Client: The target is the mercuric resistance operon regulatory protein from Alphaproteobacteria: MMIGGLAEAGGVGVETIRYYQRRGLLRTPAPGGATRRYDESDLRRLRFIRQAQAAGFTLNQIGELLTLDAGADRPRARAMARDRIADLDHQIAELRTAKSALQRLAAACAHDDGGPCPIISAFEA

The starting minibinder is: MSREERVEAAKRRLKIEVPEFERLLAARNGGRGIEGFSRRERRLIDRTQTALDLAAELERSIDELDDEDIDDYIAIRAEARDALRELIRRLQ

Here is the predicted structure of the unmutated complex.
Amino acid sequence: MMIGGLAEAGGVGVETIRYYQRRGLLRTPAPGGATRRYDESDLRRLRFIRQAQAAGFTLNQIGELLTLDAGADRPRARAMARDRIADLDHQIAELRTAKSALQRLAAACAHDDGGPCPIISAFEA
Amino acid sequence: MSREERVEAAKRRLKIEVPEFERLLAARNGGRGIEGFSRRERRLIDRTQTALDLAAELERSIDELDDEDIDDYIAIRAEARDALRELIRRLQ
């Protein structure tokens, strides 16, 4: 497939792919008279990079994960994943607290008899 | 054009589109997340978010970027703007 097809299949823009290539995360097909082509392994790697970035890894960390995938340092890869999981658990807890406060506000304002909604007390849990 | 001028121009690329998208999203879904978007719209949102995340990573070290990194930063922000413009067009 061409770079445009890779971008579409990977859910990113072409300039994003070129940046990943410049960072050494994706291969760059040899320039020449032949059309640049990408294969299924390029798409798998692109999807991994996207998913790891969405999980909060930096590009430097993604590069390290790709190197570890080729090597045998599973304890380092596991530690990196566990650190990100802990960060995500913390973010989920904060979002759940915010959601609960908004649910209390919505409930408190559902019985509006023309008076002001008790907004501040909804956040006092 | 100076380095500072190039960076500032790139920052302006999203100055209009981000607030317009946020306004349209609030009007359409009441700000309640992405449940009401088509698959194509979701792909554009994902593409925009990826480009913005990359731009933010570059921007955190903006004073240390070389000219090639600045070119990438500019191109990535332009890509995010183009995706946002397409989203805005589809939501109208």

How does it sit?

Consultant: All structures and outcomes here are computed, and none is confirmed by experiment. The binder uses its third and fourth helices. Its L54, L58 and I76 gather around target Y19, while its E68 and D72 form salt bridges with target R22. Binder E79 hydrogen-bonds to the backbone of target V14, E15 and T16, where a helix begins.

Client: What does E79R do, in helix 4?

Consultant: Computed binding goes down sharply, with no reliable placement of the binder. Glutamate suits the exposed backbone NH groups at the start of a helix; positively charged arginine cannot accept their hydrogen bonds, which probably explains the loss.

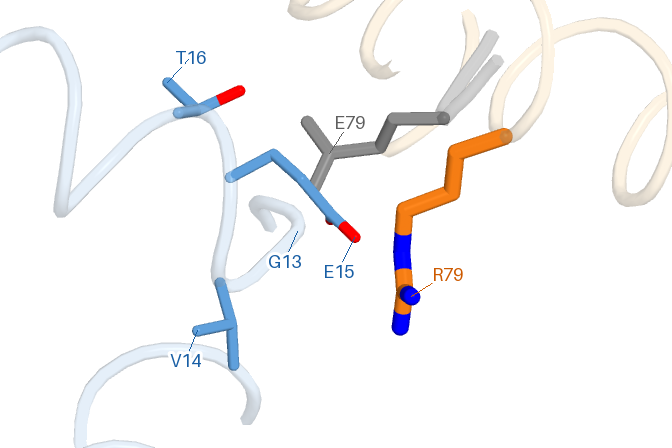
E79R is shown by target G13, V14, E15 and T16, with the old side chain gray, the new orange and target residues blue. Dashes in these pictures mark polar contacts in a single prediction; some don't hold up in repeat predictions, and the text doesn't count them.

Client: And E68K+A75I+E79L, all in that helix?

Consultant: This candidate is predicted to bind far worse, and its pose is uncertain. It reverses a charge facing target R22, adds bulk beside target E15 and removes the helix-capping carboxylate. Their separate costs are unknown.

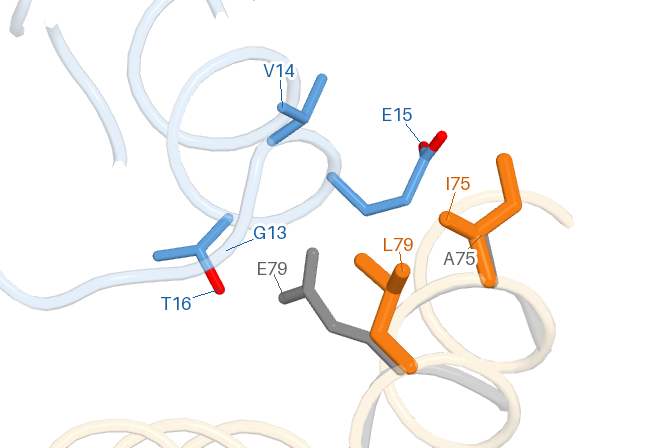
E79L and A75I are overlaid on the earlier pose, by target G13, V14, E15 and T16.

Client: What about R47Q+A51L+E79P?

Consultant: The modelled interaction gets much weaker, leaving no dependable pose. Originally, binder R47 rests against target V12 and G13, and binder A51 grazes target T16. Proline may both undo the cap and distort helix 4, though its effect isn't isolated.

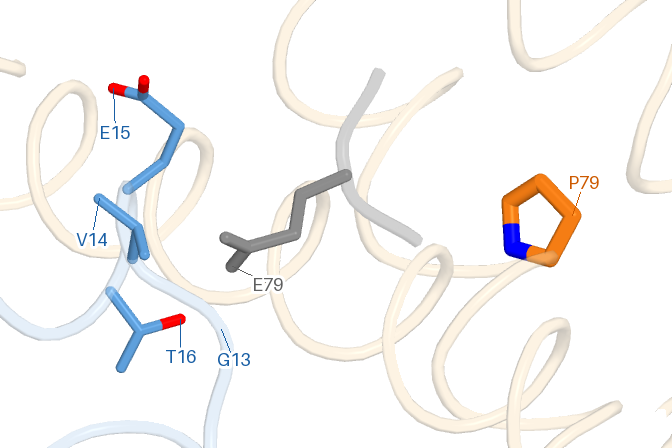
E79P is overlaid on the earlier pose, by target G13, V14, E15 and T16.

Client: How does I76A fare, in helix 4?

Consultant: It is predicted to impair binding severely, with no convincing docking. Isoleucine lies against target Y19, and alanine is probably too short to cover that ring.

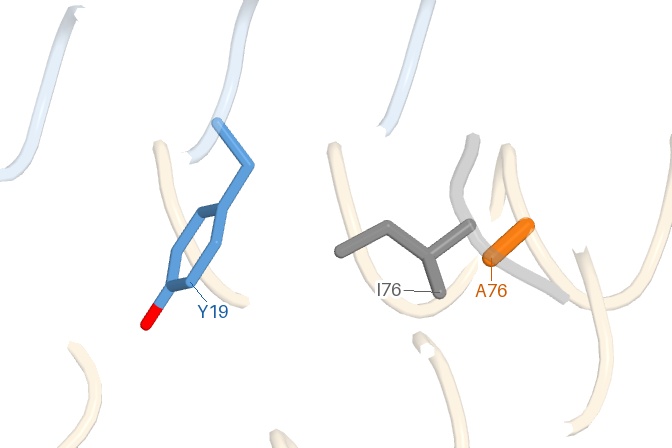
I76A appears beside target Y19.

Client: And next door, A75N?

Consultant: Computed binding is essentially unchanged, so the start remains the running best. Both side chains lean on target E15, and the amide apparently adds nothing useful.

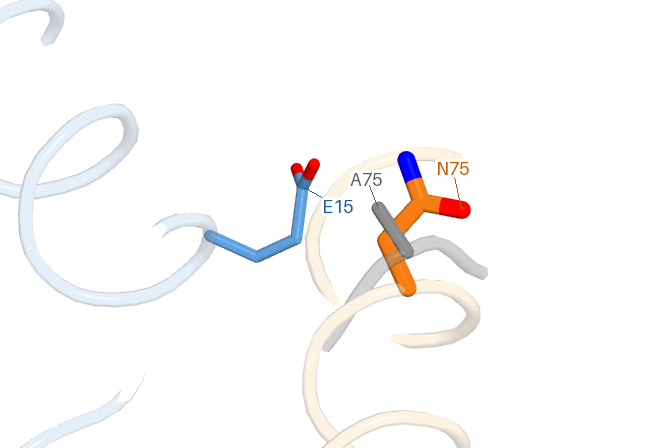
A75N appears beside target E15.

Client: What happens with L54N+L58V+I76W?

Consultant: It is far less likely to bind, by the model, and lacks a settled pose. All three original residues touch target Y19, with L54 also reaching target T16, Y20, Q53 and L59. Changing polarity and size together plausibly spoils this hydrophobic fit.

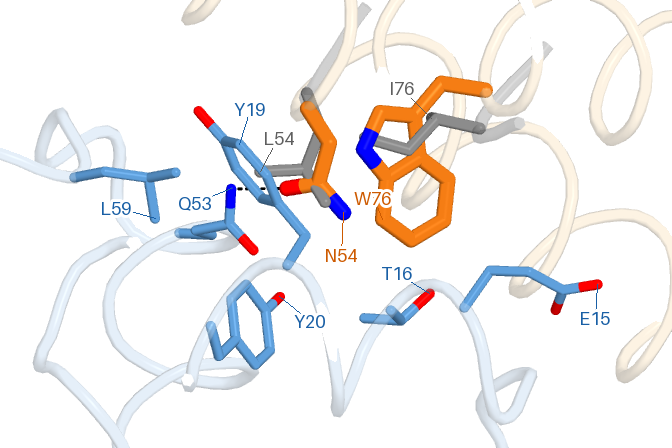
L54N and I76W appear with target E15, T16, Y19, Y20, Q53 and L59.

Client: And L58R alone, in helix 3?

Consultant: Predicted binding falls steeply, and no clear pose emerges. Leucine offers target Y19 a nonpolar surface, and a charged group there is probably costly to bury.

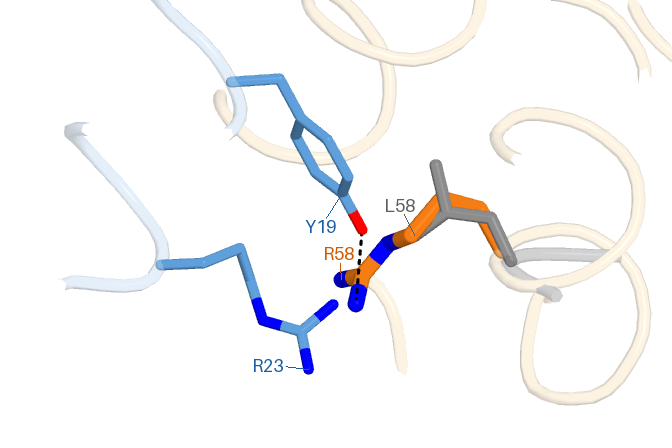
L58R is shown with target Y19 and R23.

Client: How does R47L+L54F+D72E do, across helices 3 and 4?

Consultant: It is predicted to bind much worse, and the binder cannot be placed with confidence. In the running best, binder R47 lies on target V12 and G13, binder L54 nestles among target Y19 and its neighbours, and binder D72 pairs with target R22. Phenylalanine may be too bulky for leucine's spot, but the other two substitutions could also be responsible.

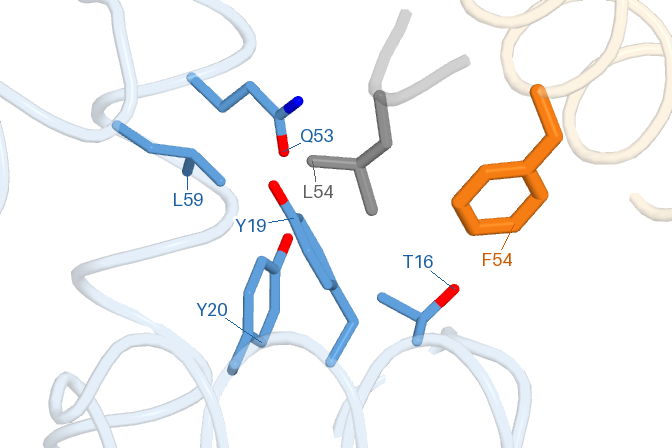
L54F is overlaid on the earlier pose, by target T16, Y19, Y20, Q53 and L59.

Client: What about L14F, in a loop?

Consultant: It is predicted to bind better and becomes the running best. Neither residue contacts the target consistently, so the contacts don't explain the gain.

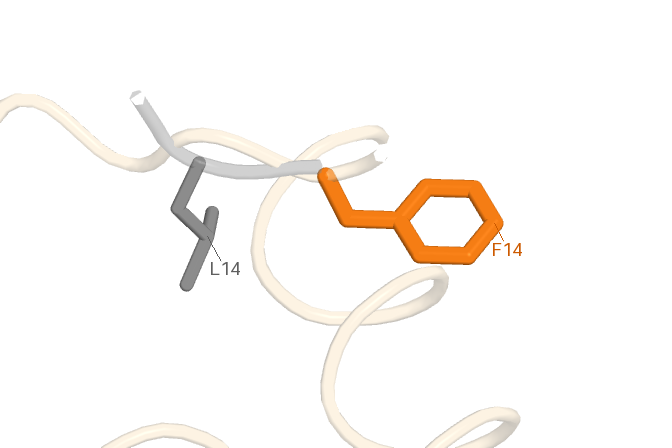
L14F is shown with no target residue close enough to draw.

Client: On that background, what does D69I do in helix 4?

Consultant: The modelled interaction gets far weaker, with placement uncertain. Aspartate forms a salt bridge with target R22 that isoleucine cannot, suggesting this charge pair matters.

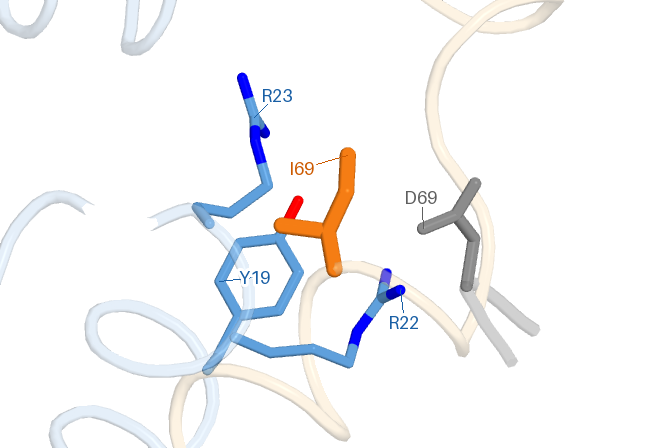
D69I is overlaid on the earlier pose, by target Y19, R22 and R23.

Client: And D53L, in helix 3?

Consultant: Computed binding goes up, and the substitution joins L14F in the running best. Aspartate only brushes target Q53; leucine brushes target A54 too. Elsewhere, binder D46 gains packing against target R50, while binder L54 loses it against target Y20 and Q53, and binder D72 against target R22. Shedding a charge at the rim may help, but these mixed shifts give no clear explanation.

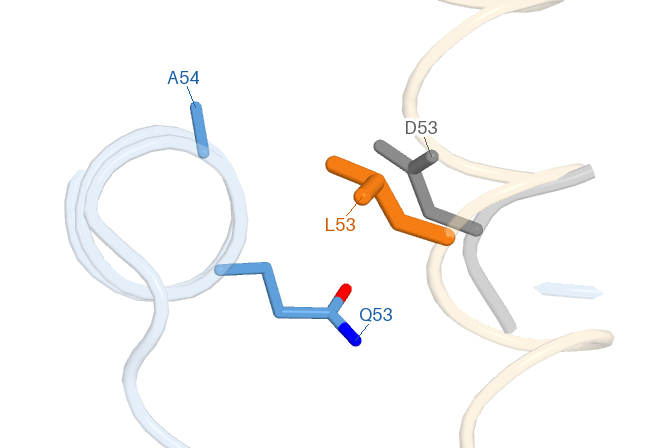
D53L appears beside target Q53 and A54.

Client: How about E68W+D69W+E79Y?

Consultant: This candidate is predicted to bind much worse, without a trustworthy pose. Bulky aromatics replace acids that pair with target R22 and cap the target helix, probably disrupting both polar sites.

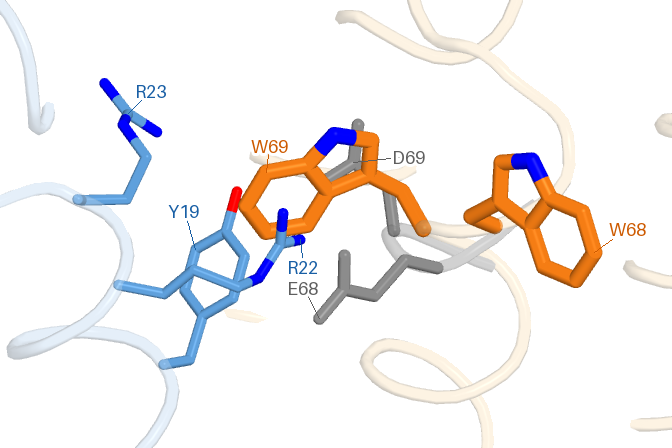
E68W and D69W are overlaid on the earlier pose, by target Y19, R22 and R23.

Client: And D46I+L54V+D69E?

Consultant: The modelled interaction gets weaker. Binder I46 still touches target R50 but lacks the salt bridge. Binder V54 keeps target Y19 and gains Y20, yet loses T16 and L59. Binder E69 no longer pairs with target R22, hinting that length matters as well as charge. Any of these could contribute.

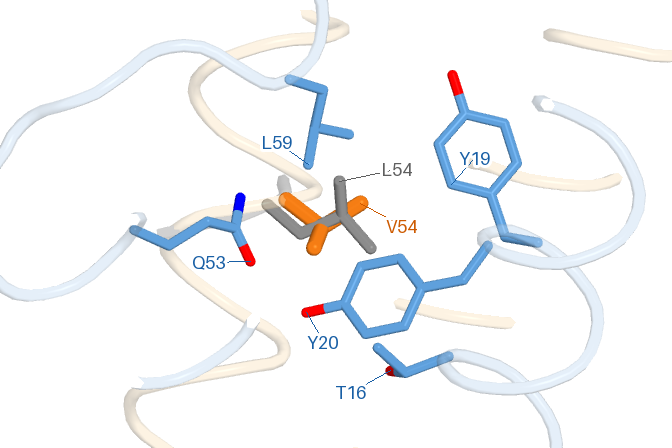
L54V appears with target T16, Y19, Y20, Q53 and L59.

Client: What does D46Q+E57I+E79K do?

Consultant: Computed binding drops heavily, and the pose is unresolved. Binder E57 normally lies against target T58 and L59, hydrogen-bonding to the latter's backbone, which isoleucine's side chain cannot do. The acids at target R50 and the helix start also go, so the cause may be shared.

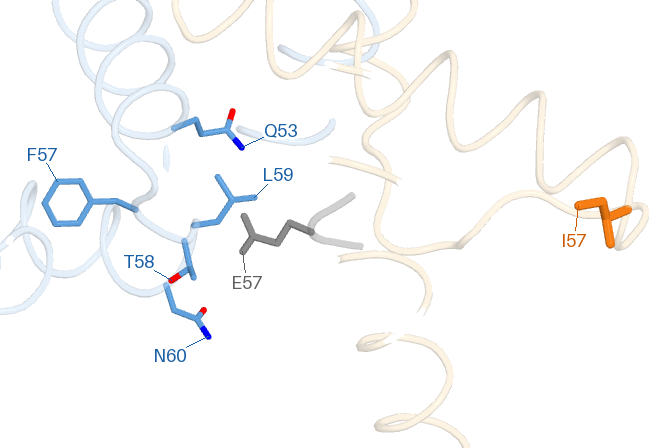
E57I is overlaid on the earlier pose, by target Q53, F57, T58, L59 and N60.

Client: And A51F, in helix 3?

Consultant: By the model, it is much less likely to bind, and no firm placement results. Alanine only skims target T16, but there may be no room for a phenyl ring.

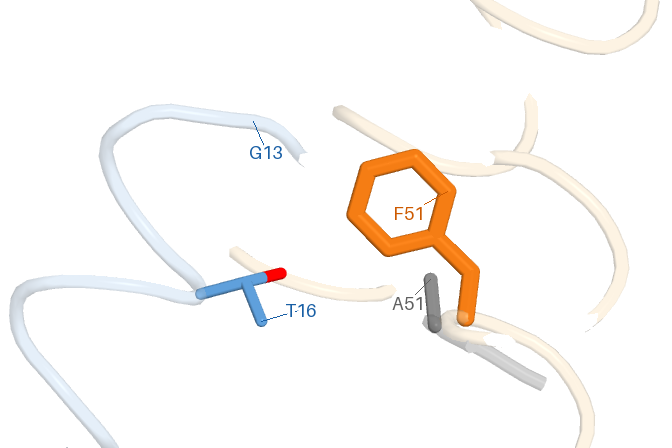
A51F appears beside target G13 and T16.

Client: What about R77Q, in helix 4?

Consultant: It is predicted to impair binding. Neither residue keeps contact with the target. Binder T50 gains packing against target V12 and binder D46 loses it against target R50, but the reason for the decline is unclear.

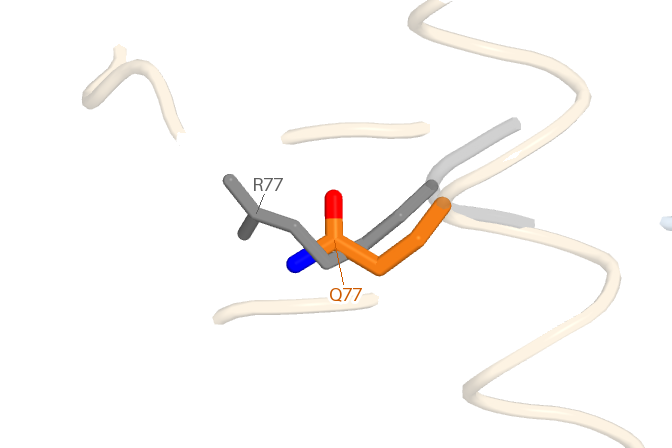
R77Q is shown with no target residue close enough to draw.

Client: How does A10S+R43V+E79Q fare?

Consultant: Predicted binding is far worse. Binder position 10, in helix 1, has no lasting target contact. Binder V43 loses arginine's salt bridge to target E8, although binder R40 picks one up, and binder Q79 loses the hydrogen bond to the backbone of target T16.

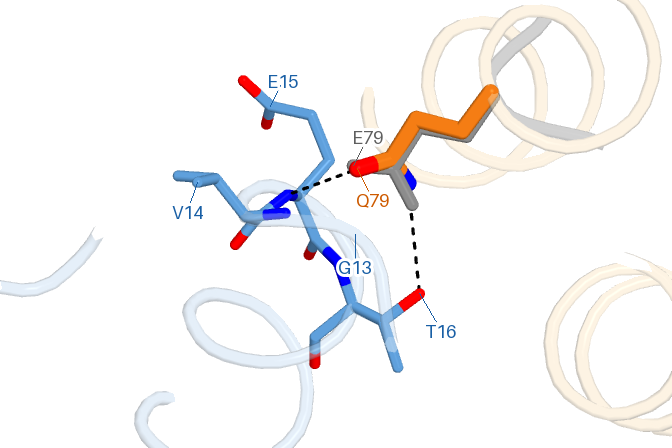
E79Q appears with target G13, V14, E15 and T16.

Client: And E79Q by itself?

Consultant: It alone makes the modelled interaction much weaker. Glutamine keeps most of glutamate's contacts but again misses the backbone of target T16. The sizes are similar, so the site probably needs the negative charge, with both oxygens accepting hydrogen bonds.

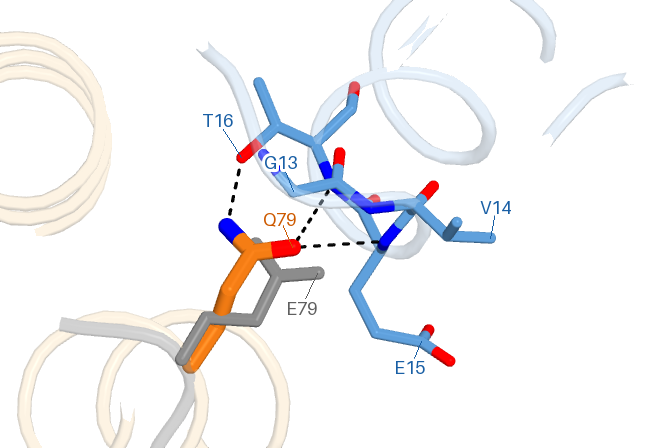
E79Q alone appears with target G13, V14, E15 and T16.

Client: What about R43N+L58M+D72A, across helices 3 and 4?

Consultant: This candidate is predicted to improve binding and becomes the running best. Binder N43 trades the salt bridge with target E8 for a hydrogen bond to its backbone, while binder R40 pairs with that acid. Binder M58 and A72 both stay against target Y19. The salt bridge from position 72 to target R22 goes, but binder loop residue D66 forms one. Less polar surroundings may suit the tyrosine, though no substitution can be credited alone.

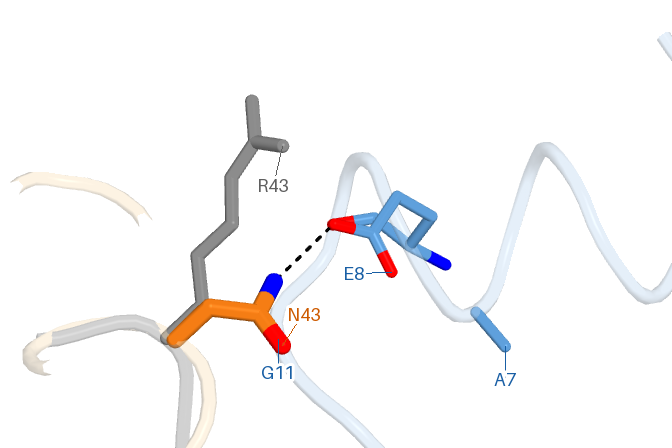
R43N appears with target A7, E8 and G11.

Client: Which design is best overall?

Consultant: The one carrying L14F+R43N+D53L+L58M+D72A, predicted to bind far better than the start, with a confidently modelled interface: MSREERVEAAKRRFKIEVPEFERLLAARNGGRGIEGFSRRERNLIDRTQTALLLAAEMERSIDELDDEDIDAYIAIRAEARDALRELIRRLQ

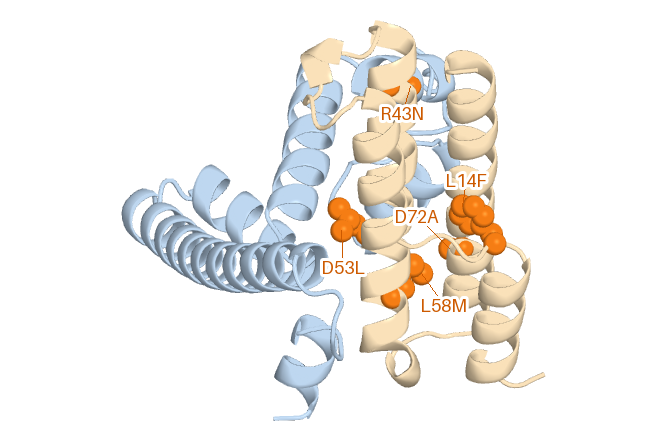
The whole complex shows the target pale blue and the binder pale orange, with side chains that differ from the start as orange spheres.

Client: So what does this target want from a binder?

Consultant: The predictions favor glutamate at binder position 79, capping the target helix at V14 to T16; even glutamine falls well short. Around target Y19 they favor nonpolar side chains: binder L54, I76 and leucine or methionine at 58, with alanine accommodated at 72. They also favor acids facing target R22, most clearly binder D69. Binder D46 at target R50 and binder E57 at the backbone of target L59 look useful too, though they change only in combinations.

Binder F14, L53 and R77 are preferred for reasons the contacts leave open. The predictions argue against removing the charge at binder 69 or 79, shrinking 76 to alanine, placing arginine at 58, or crowding 51 with a large ring.